The target was septation protein SpoVG from Phytoplasma.

Target sequence: MGTFENEDSQSNLQVTNVKVNLYPNSKTRLRGKASITLNDCFVVHGIKIIEGERSLFIAMPSTKNSKGVYIDIAHPITQETRQMIEEECKKVFQEVTENNSQLEGNGPIEDDILSV

Starting nanobody, numbered sequentially along the chain: EVQLVESGGGLVQPGRSLTLSCAASGFSVDGYAMGWYRQAPGKQRELVAAIIFSLIQYADSVKGRFTISRDNAKNSIYLQMNSLRPEDTALYYCAKGELGSWTPILKGTNLYWGQGTQVTVSS

Predicted structure:
């Protein structure tokens, strides 16, 4: 019988991937939408990235029920998880925004897809 | 430190109006689910209205009569109460939920509460 490692069976929730779609022409304060992957095994779509007065905020995905009331579909229940999700989404949003700004501001528009 | 300070309550006749104010400190009201709850004597505390970003929800009993609003520059929320009825008599509380999430403000769990302001509607 092999020896099991006596590691803690509890694991911390980790954001293991973030994908951000930008909405730069939105007429509202919406700036993007994020999808996050948790522990490489669970995906949450529809997280909104919203411009506030001093910083970006994220909003959890929500739906209207049959009575027209907004309810969350998925949300963190601890402050640590909430902060982790917010920080990861904001980080990737900034990276995606910086990459787009660098591409748009660096030179003439070319169609490189056809040159391969 | 989070603080919520309600004001604007009082004794009014049926059919009249009141405006409640909630001044917040220790956090920015922008982006948080914020709301008004009320508790009549012998009743459970109930949600009256909630706001997050540009989205607003009302209890059915106050739709068309009450209006919630937020002023980010004053870091405050308001409840305009029109056409007041004796059934609106209650202690009104300002409540702070979570950033970007409806669930705490809708369920009434894990909220920060103000001290409340009394509204009495009586002839």
């Amino acid at each position: 019988m092999g020896t099991f490692e006596n590691e803690d069976s509890q694991s911390n929730l980790q954001v293991t991937n973030v994908k951000v779609n930008l909405y730069p022409n939105s007429k509202t304060r919406l700036r993007g939408k994020a999808s996050i992957t948790l522990n490489d095994c669970f995906v949450v779509h529809g997280i909104k990235i919203i411009e506030g007065e001093r910083s970006l905020f994220i909003a959890m995905p929500s739906t209207k029920n049959s009575k027209g009331v907004y309810i969350d579909i998925a949300h963190p229940i601890t402050q640590e998880t909430r902060q982790m999700i917010e920080e990861e989404c904001k980080k990737v949003f900034q990276e995606v925004t910086e990459n787009n700004s660098q591409l748009e501001g660096n030179g003439p528009i070319e169609d490189d897809i056809l040159s391969v | 430190e989070v603080q919520l300070v309600e004001s604007g309550g009082g004794l009014v006749q049926p059919g009249r109006s009141l405006t409640l104010s909630c001044a917040a400190s220790g956090f920015s009201v922008d982006g948080y689910a914020m709301g008004w709850y009320r508790q009549a004597p012998g009743k459970q505390r109930e949600l009256v209205a909630a706001i997050i970003f540009s989205l607003i929800q009302y209890a059915d009993s106050v739709k068309g009569r009450f209006t919630i609003s937020r002023d980010n520059a004053k870091n405050s929320i308001y409840l305009q109460m029109n056409s007041l009825r004796p059934e609106d008599t209650a202690l009104y509380y300002c409540a702070k939920g979570e950033l970007g999430s409806w669930t705490p403000i809708l369920k009434g769990t894990n909220l920060y509460w103000g001290q409340g302001t009394q509204v009495t509607v009586s002839s």

Every structure and every effect on binding described here was predicted by computation, and none was measured.

The first variant carried Q57->N in CDR2, and its predicted grip on the target tightened greatly. Glutamine and asparagine both lay against target V69 and Y70 and hydrogen-bonded to the Y70 backbone. Elsewhere, binder S101 switched its hydrogen bond from target D72 to R82. The shorter amide may have fitted this strand with less strain, although such similar contacts did not explain so large a gain. This variant became the current lead.

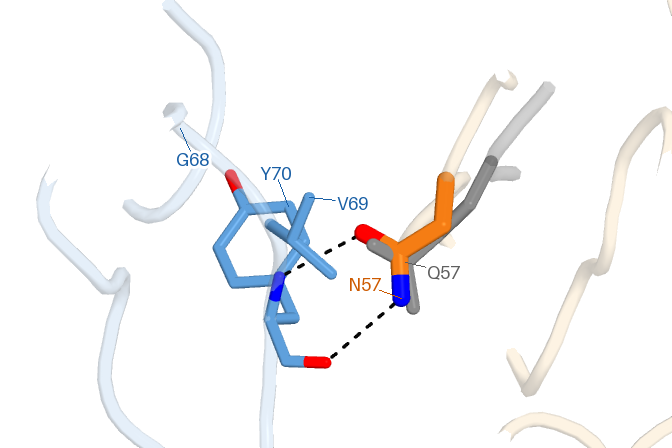
Q57->N beside target G68, V69 and Y70, with the old side chain in gray, the new one in orange and target residues in blue. In every panel, a dashed line is a polar contact in that particular model; the discussion ignores those that don't recur across predictions.

Against the current lead, W102->F in CDR3 likely lost on binding by a wide margin. The tryptophan had rested on target Y70 and I71 while its backbone hydrogen-bonded to D72. With phenylalanine, the binder could not be placed reliably. The broader indole ring may have supplied packing that this particular design depended on, and it was retained.

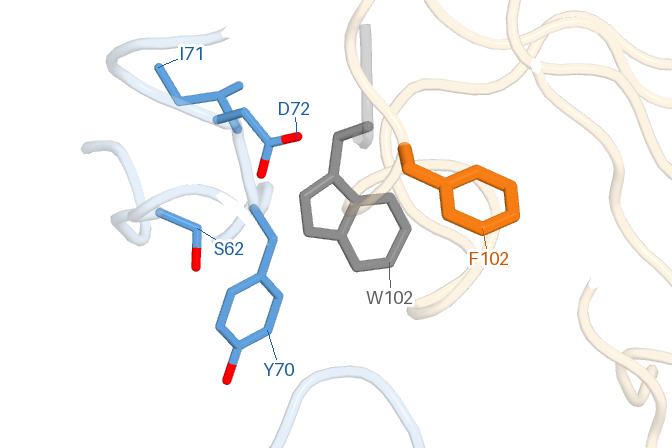
W102->F near target S62, Y70, I71 and D72.

Within the binder, the combination of L55->V, N57->D, E98->V and L106->F sharply decreased predicted affinity. In the lead, binder L55 and N57 had met target Y70, binder E98 had formed a salt bridge with target R82, and binder L106 had touched target I71. No dependable complex emerged for the variant. Removing the salt bridge and altering the CDR2 surface were both plausible costs, but their shares could not be separated.

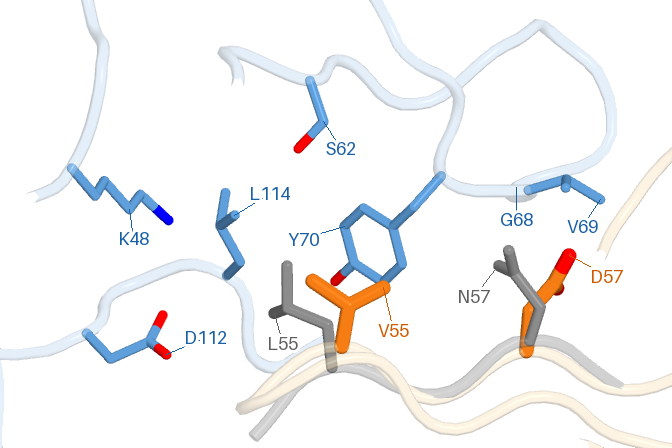
N57->D and L55->V, laid onto the earlier design's pose, near target K48, V69, Y70 and D112.

Relative to the current lead, T103->G in CDR3 weakened the modelled association. Threonine had hydrogen-bonded to target D72 through both backbone and side chain, and had leaned against target H75. Glycine preserved only the backbone bond. The loss suggested that the small threonine side chain did useful work, offering a hydroxyl to the carboxylate and a surface to the histidine ring.

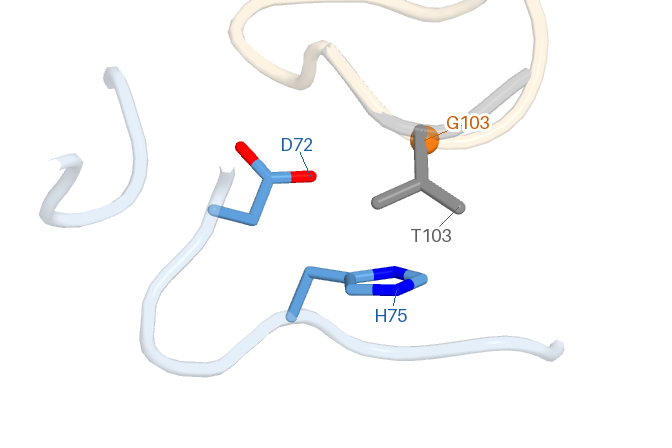
T103->G beside target D72 and H75.

Predicted affinity after D30->E, I56->V, E98->Y and L99->Y was reduced. Binder position 30 gave up its salt bridge with target R29 and reached G52 and the E53 backbone instead. Binder Y98 lost the salt bridge with target R82, while position 56 remained marginal. Binder Y99 made new contacts with target L56, I58 and E86. These additions may have failed to repay the lost charge pairs, though no single edit could be blamed, and none was kept.

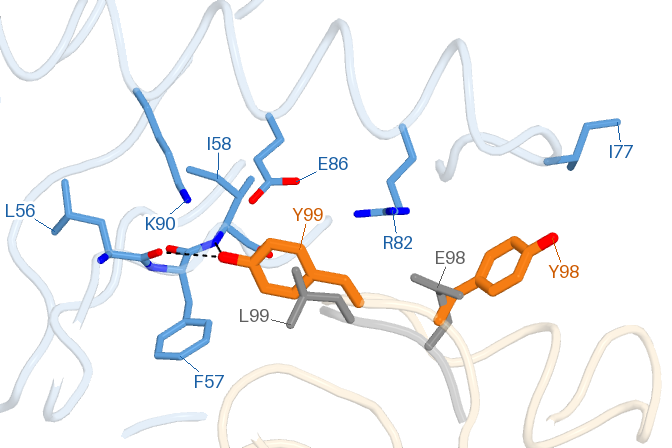
L99->Y and E98->Y among target F57, I58, I77, R82 and E86.

L99->G in the binder's CDR3 was expected to raise affinity. Leucine had lain against target F57, with a backbone hydrogen bond to R82, whereas glycine only grazed target I58 and R82. Binder F53 also shifted from target F57 to R29. The contacts offered no clear reason for the gain, but leucine was evidently dispensable here. G99 joined N57 in the current lead.

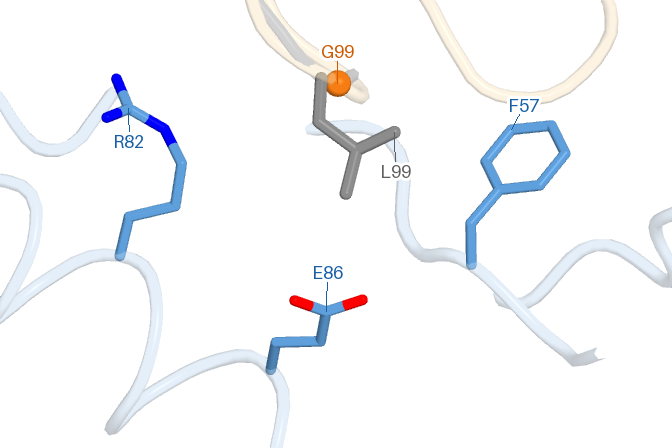
L99->G near target F57, R82 and E86.

With G31->W in CDR1, the modelled grip on the target loosened greatly. Glycine had scarcely reached target F57, while tryptophan pressed against target R29, E51, G52 and F57. More contact therefore did not mean a better design. The bulky ring may have crowded this partly charged surface, or the loop may have needed the flexibility of glycine, which stayed.

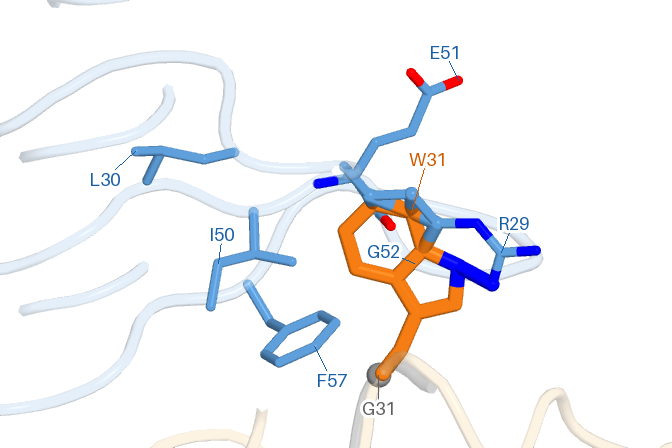
G31->W near target R29, E51, G52 and F57, with the old binder laid onto the new pose.

Set against the current lead, N57->Y likely lost heavily on binding. Asparagine had fitted against target V69 and Y70 and bonded to the Y70 backbone, but the tyrosine variant had no trustworthy placement. Together with the earlier comparison to glutamine, this suggested that the site favored a short polar side chain able to approach the strand closely.

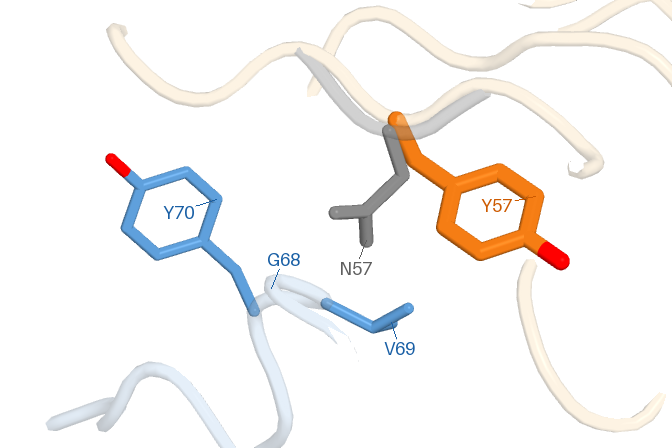
N57->Y, laid onto the earlier design's pose, beside target G68, V69 and Y70.

Made together within the binder, F53->R, N57->Y, E98->D and S101->D greatly decreased computed affinity, leaving the binding geometry uncertain. In the lead, binder F53 had contacted target R29 and I50, binder E98 had paired with target R82, and binder S101 had sat loosely near target D72. An aspartate there might have been repelled by that acidic neighbor. However, N57->Y had already been very damaging alone, so the variant revealed little about the other edits.

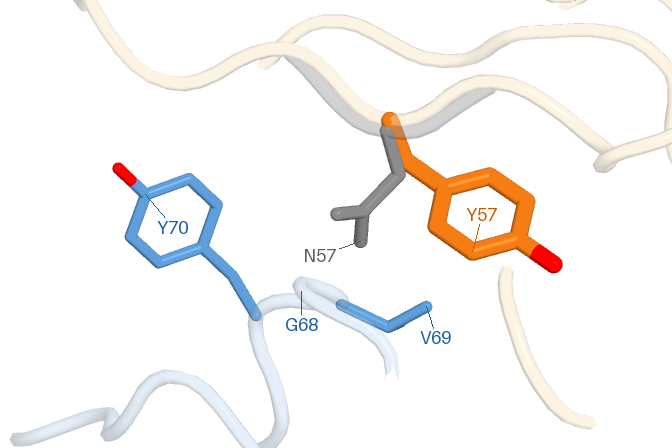
The N57->Y edit of the combined variant, laid onto the earlier design's pose, near target G68, V69 and Y70.

Relative to the current lead, F53->T, L55->F, E98->R and T103->S greatly weakened the predicted association. No reliable arrangement was found, so only the old contacts could guide interpretation. E98->R put a positive charge where the binder had paired with target R82. The other edits removed a ring beside target I50, enlarged the side chain facing target Y70 and took away a methyl group near target H75. Any of these could have contributed, and the lead stood.

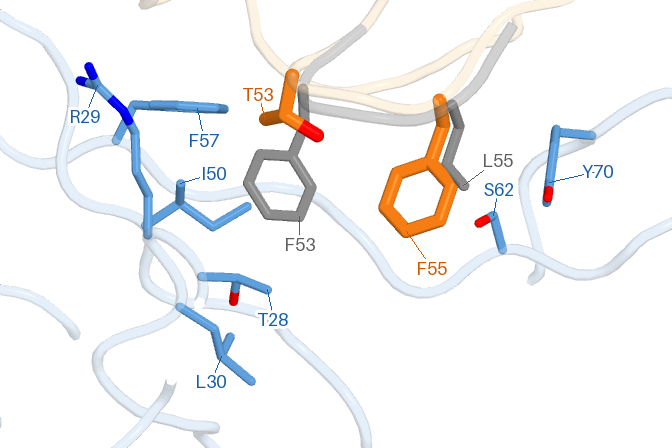
F53->T and L55->F with target R29, I50, F57 and Y70.

Computed affinity after S28->E, D30->H, G99->K and S101->Y was improved. In CDR1, binder position 28 traded a hydrogen bond to target R54 for a salt bridge with R29 and a bond to the E53 backbone. Binder H30 settled against target R29, replacing an aspartate that had been close to the like charge of target E53.

In CDR3, binder K99 contacted target F57 and R82. Binder Y101 spread across target M60, D72, H75 and P76, which serine had only brushed, and hydrogen-bonded to the P76 backbone. This comparison alone could not assign the credit, and all four edits entered the current lead.

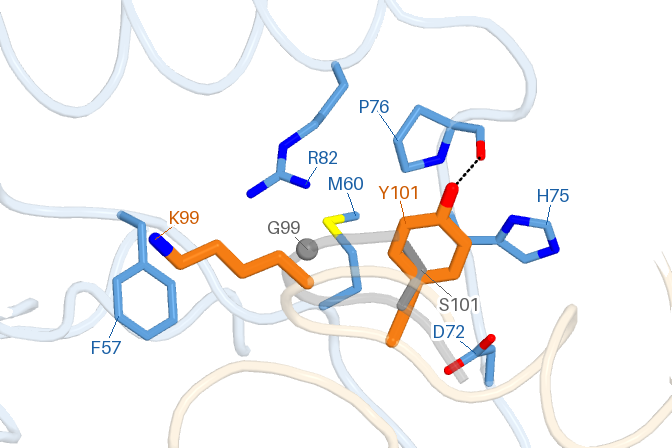
S101->Y and G99->K among target F57, M60, D72, H75, P76 and R82.

The reversal Y101->S in the binder was expected to lower affinity steeply. Serine hydrogen-bonded to target D72 but gave up the broad contact with M60, H75 and P76. Because only this position changed, the variant isolated the tyrosine as an important part of the lead. Its ring probably covered a surface that serine was too small to span, and Y101 was kept.

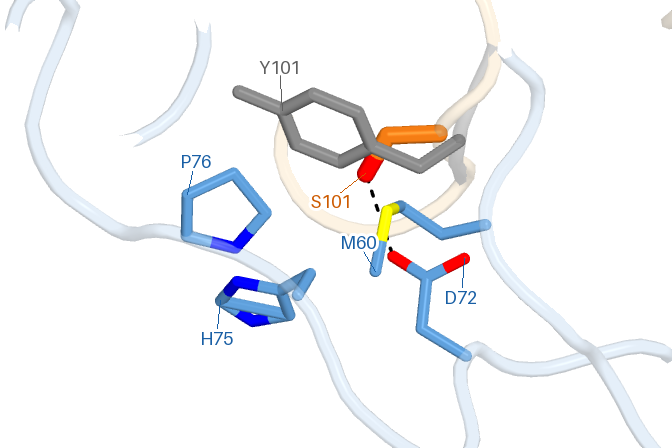
Y101->S beside target M60, D72, H75 and P76.

The predicted grip of the T103->N variant loosened severely. Threonine had hydrogen-bonded to target D72 and H75 and rested against the histidine, while the asparagine variant could not be positioned with confidence. Asparagine also carries hydrogen-bonding groups, so polarity alone seemed insufficient. Taken with the glycine result, this pointed to a preference for the compact, branched shape of threonine and the placement of its hydroxyl.

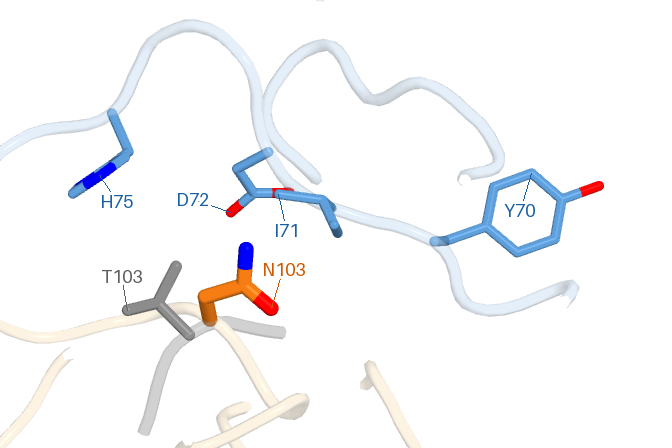
T103->N near target Y70, I71, D72 and H75.

Against the current lead, E28->N likely tied on binding. Glutamate had formed a salt bridge with target R29, but had also sat near the negative charge of target E53. Asparagine lost the bridge and hydrogen-bonded to the E53 side chain. Losing an attraction and relieving a repulsion may have roughly cancelled, and the lead kept E28.

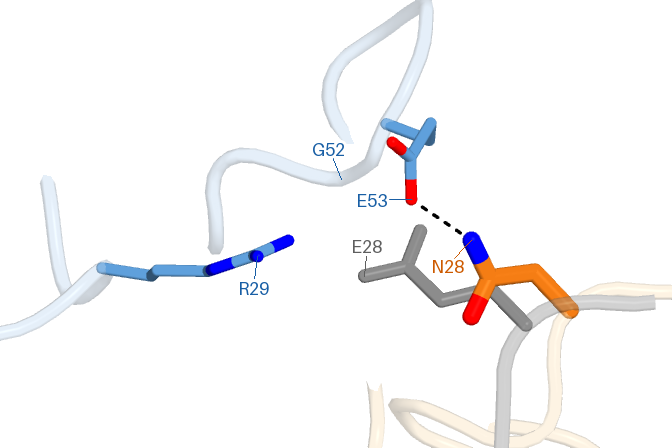
E28->N beside target R29, G52 and E53.

Within the binder, the E28->R change did not appreciably alter predicted affinity. Arginine formed a salt bridge with target E53 in place of the one glutamate had made with target R29. With both charges available nearby, this patch apparently offered a partner to a side chain of either sign. The lead was unchanged.

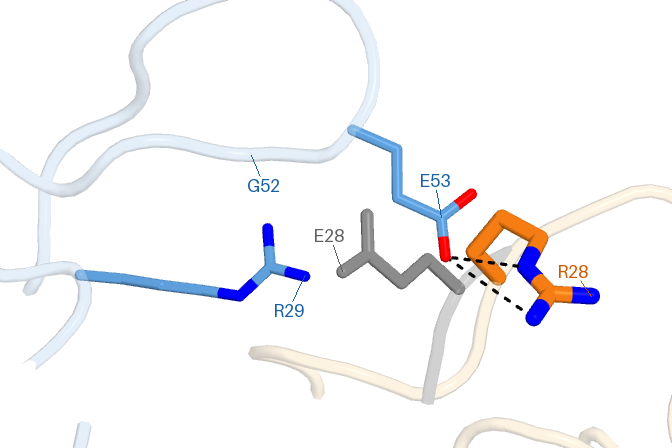
E28->R beside target R29, G52 and E53.

Relative to the current lead, E28->S, H30->D, S54->E and W102->F left the modelled association about the same. Binder S28 made little contact, but binder D30 took over the salt bridge with target R29. Binder position 54 lost its bonds to the backbone of target L114 and S115. Binder F102 still met target Y70 and bonded through its backbone to D72, though it no longer covered I71. Elsewhere, binder E98 lost its bridge to target R82 as binder K99 gained one to target E86.

W102->F had been very costly in an earlier lead, so its effect apparently depended on the surrounding sequence. None of these edits was carried forward.

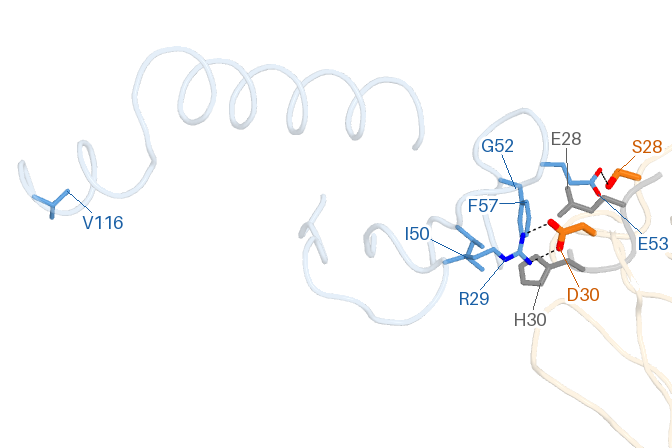
H30->D and E28->S near target R29, G52, E53 and F57.

Modelled affinity after K99->P was improved. Proline kept the contacts with target F57 and R82, although the backbone hydrogen bond to R82 disappeared. Meanwhile, binder E28 gained contact with target G52 and hydrogen bonds to S55 and the R54 backbone, and escaped the like charge of target E53. Proline may have steadied a favorable CDR3 shape. Since glycine had also outperformed leucine here, backbone conformation perhaps mattered more than side-chain size. This variant became the current lead.

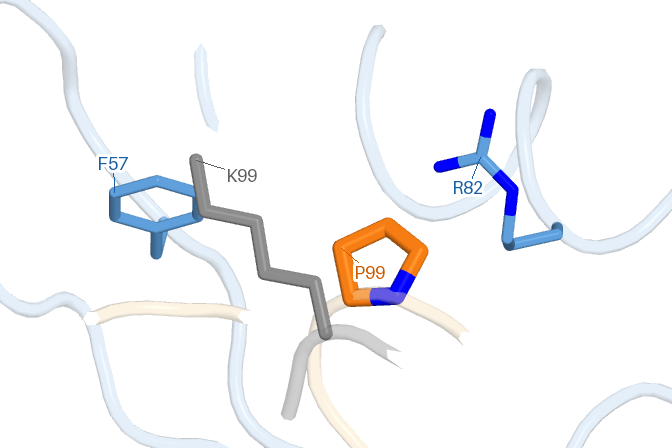
K99->P beside target F57 and R82.

E28->S in this binder was expected to lower affinity. Glutamate had lain against target G52, E53 and F57, hydrogen-bonding to S55 and to the backbone of E53 and R54. Serine made no persistent contact, probably because it was too short. The earlier ties involving position 28 had come before this network formed, and the one containing serine had also included a possibly compensating binder D30. E28 was retained.

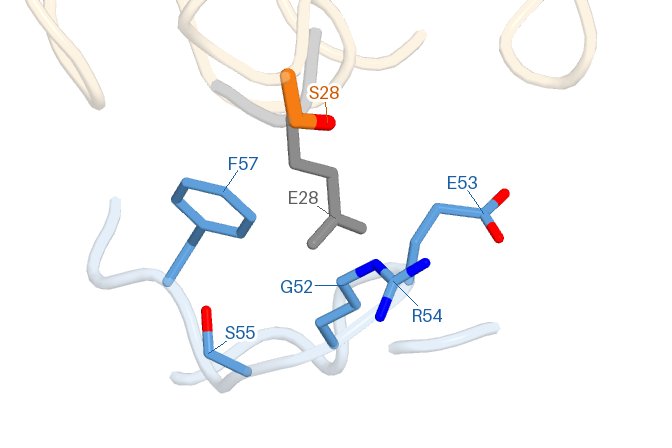
E28->S near target G52, E53, R54, S55 and F57.

The computed grip of the W102->K variant loosened drastically. Tryptophan had covered target Y70, I71 and D72, and no convincing complex was obtained with lysine. A flexible, charged chain was probably a poor substitute for a flat ring along this strand, even with the acidic D72 nearby. The edit was not kept.

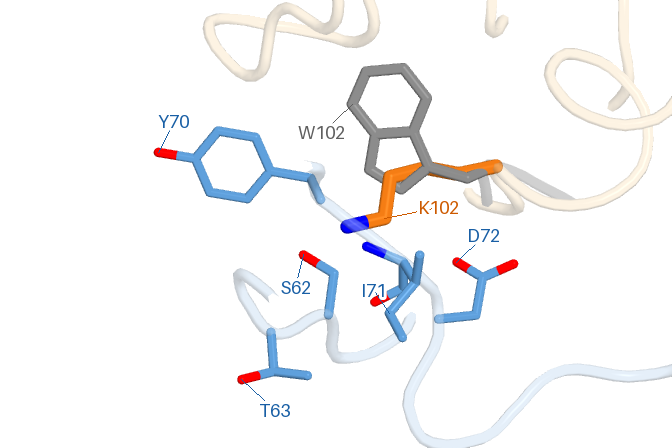
W102->K, laid onto the earlier design's pose, near target S62, Y70, I71 and D72.

The best design overall was the lead established by K99->P. It differed from the start by S28->E, D30->H, Q57->N, L99->P and S101->Y, and was predicted to bind far better, with a confidently modelled interface.

Final sequence: EVQLVESGGGLVQPGRSLTLSCAASGFEVHGYAMGWYRQAPGKQRELVAAIIFSLINYADSVKGRFTISRDNAKNSIYLQMNSLRPEDTALYYCAKGEPGYWTPILKGTNLYWGQGTQVTVSS

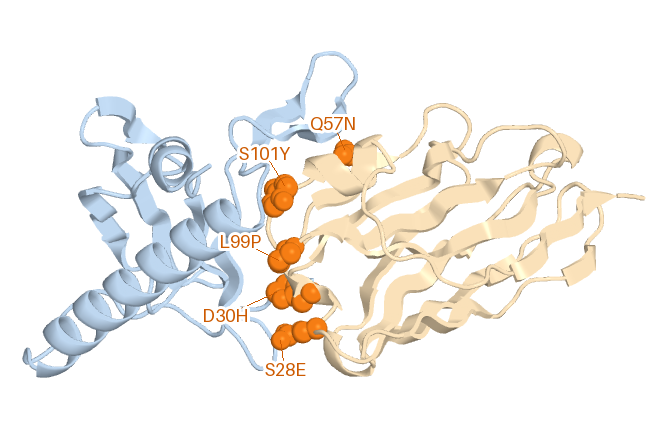
The whole final complex, with the target in pale blue, the binder in pale orange and the side chains that differ from the start as orange spheres.

Taken together, the predictions favored a binder whose CDR3 covered the target surface around M60 and Y70 to P76. That meant tyrosine at binder position 101, an aromatic ring at 102, most dependably tryptophan, and threonine at 103 to engage target D72 and H75. Proline was preferred at binder position 99. On either side of it, binder E98 paired with target R82 and binder G100 bonded backbone to backbone with target M60, although neither position was edited alone.

In CDR2, the predictions favored a short amide at position 57 against the target Y70 backbone. Hydrophobic F53 and L55 also remained in the binder's interface, but were varied only in combinations. In CDR1, position 28 tolerated asparagine or either charge in one lead, while glutamate was preferred to serine once it engaged the target loop from G52 to S55. The changes to avoid, by these predictions, were bulky rings at binder positions 31 and 57, serine at 101, lysine at 102, and glycine or asparagine at 103.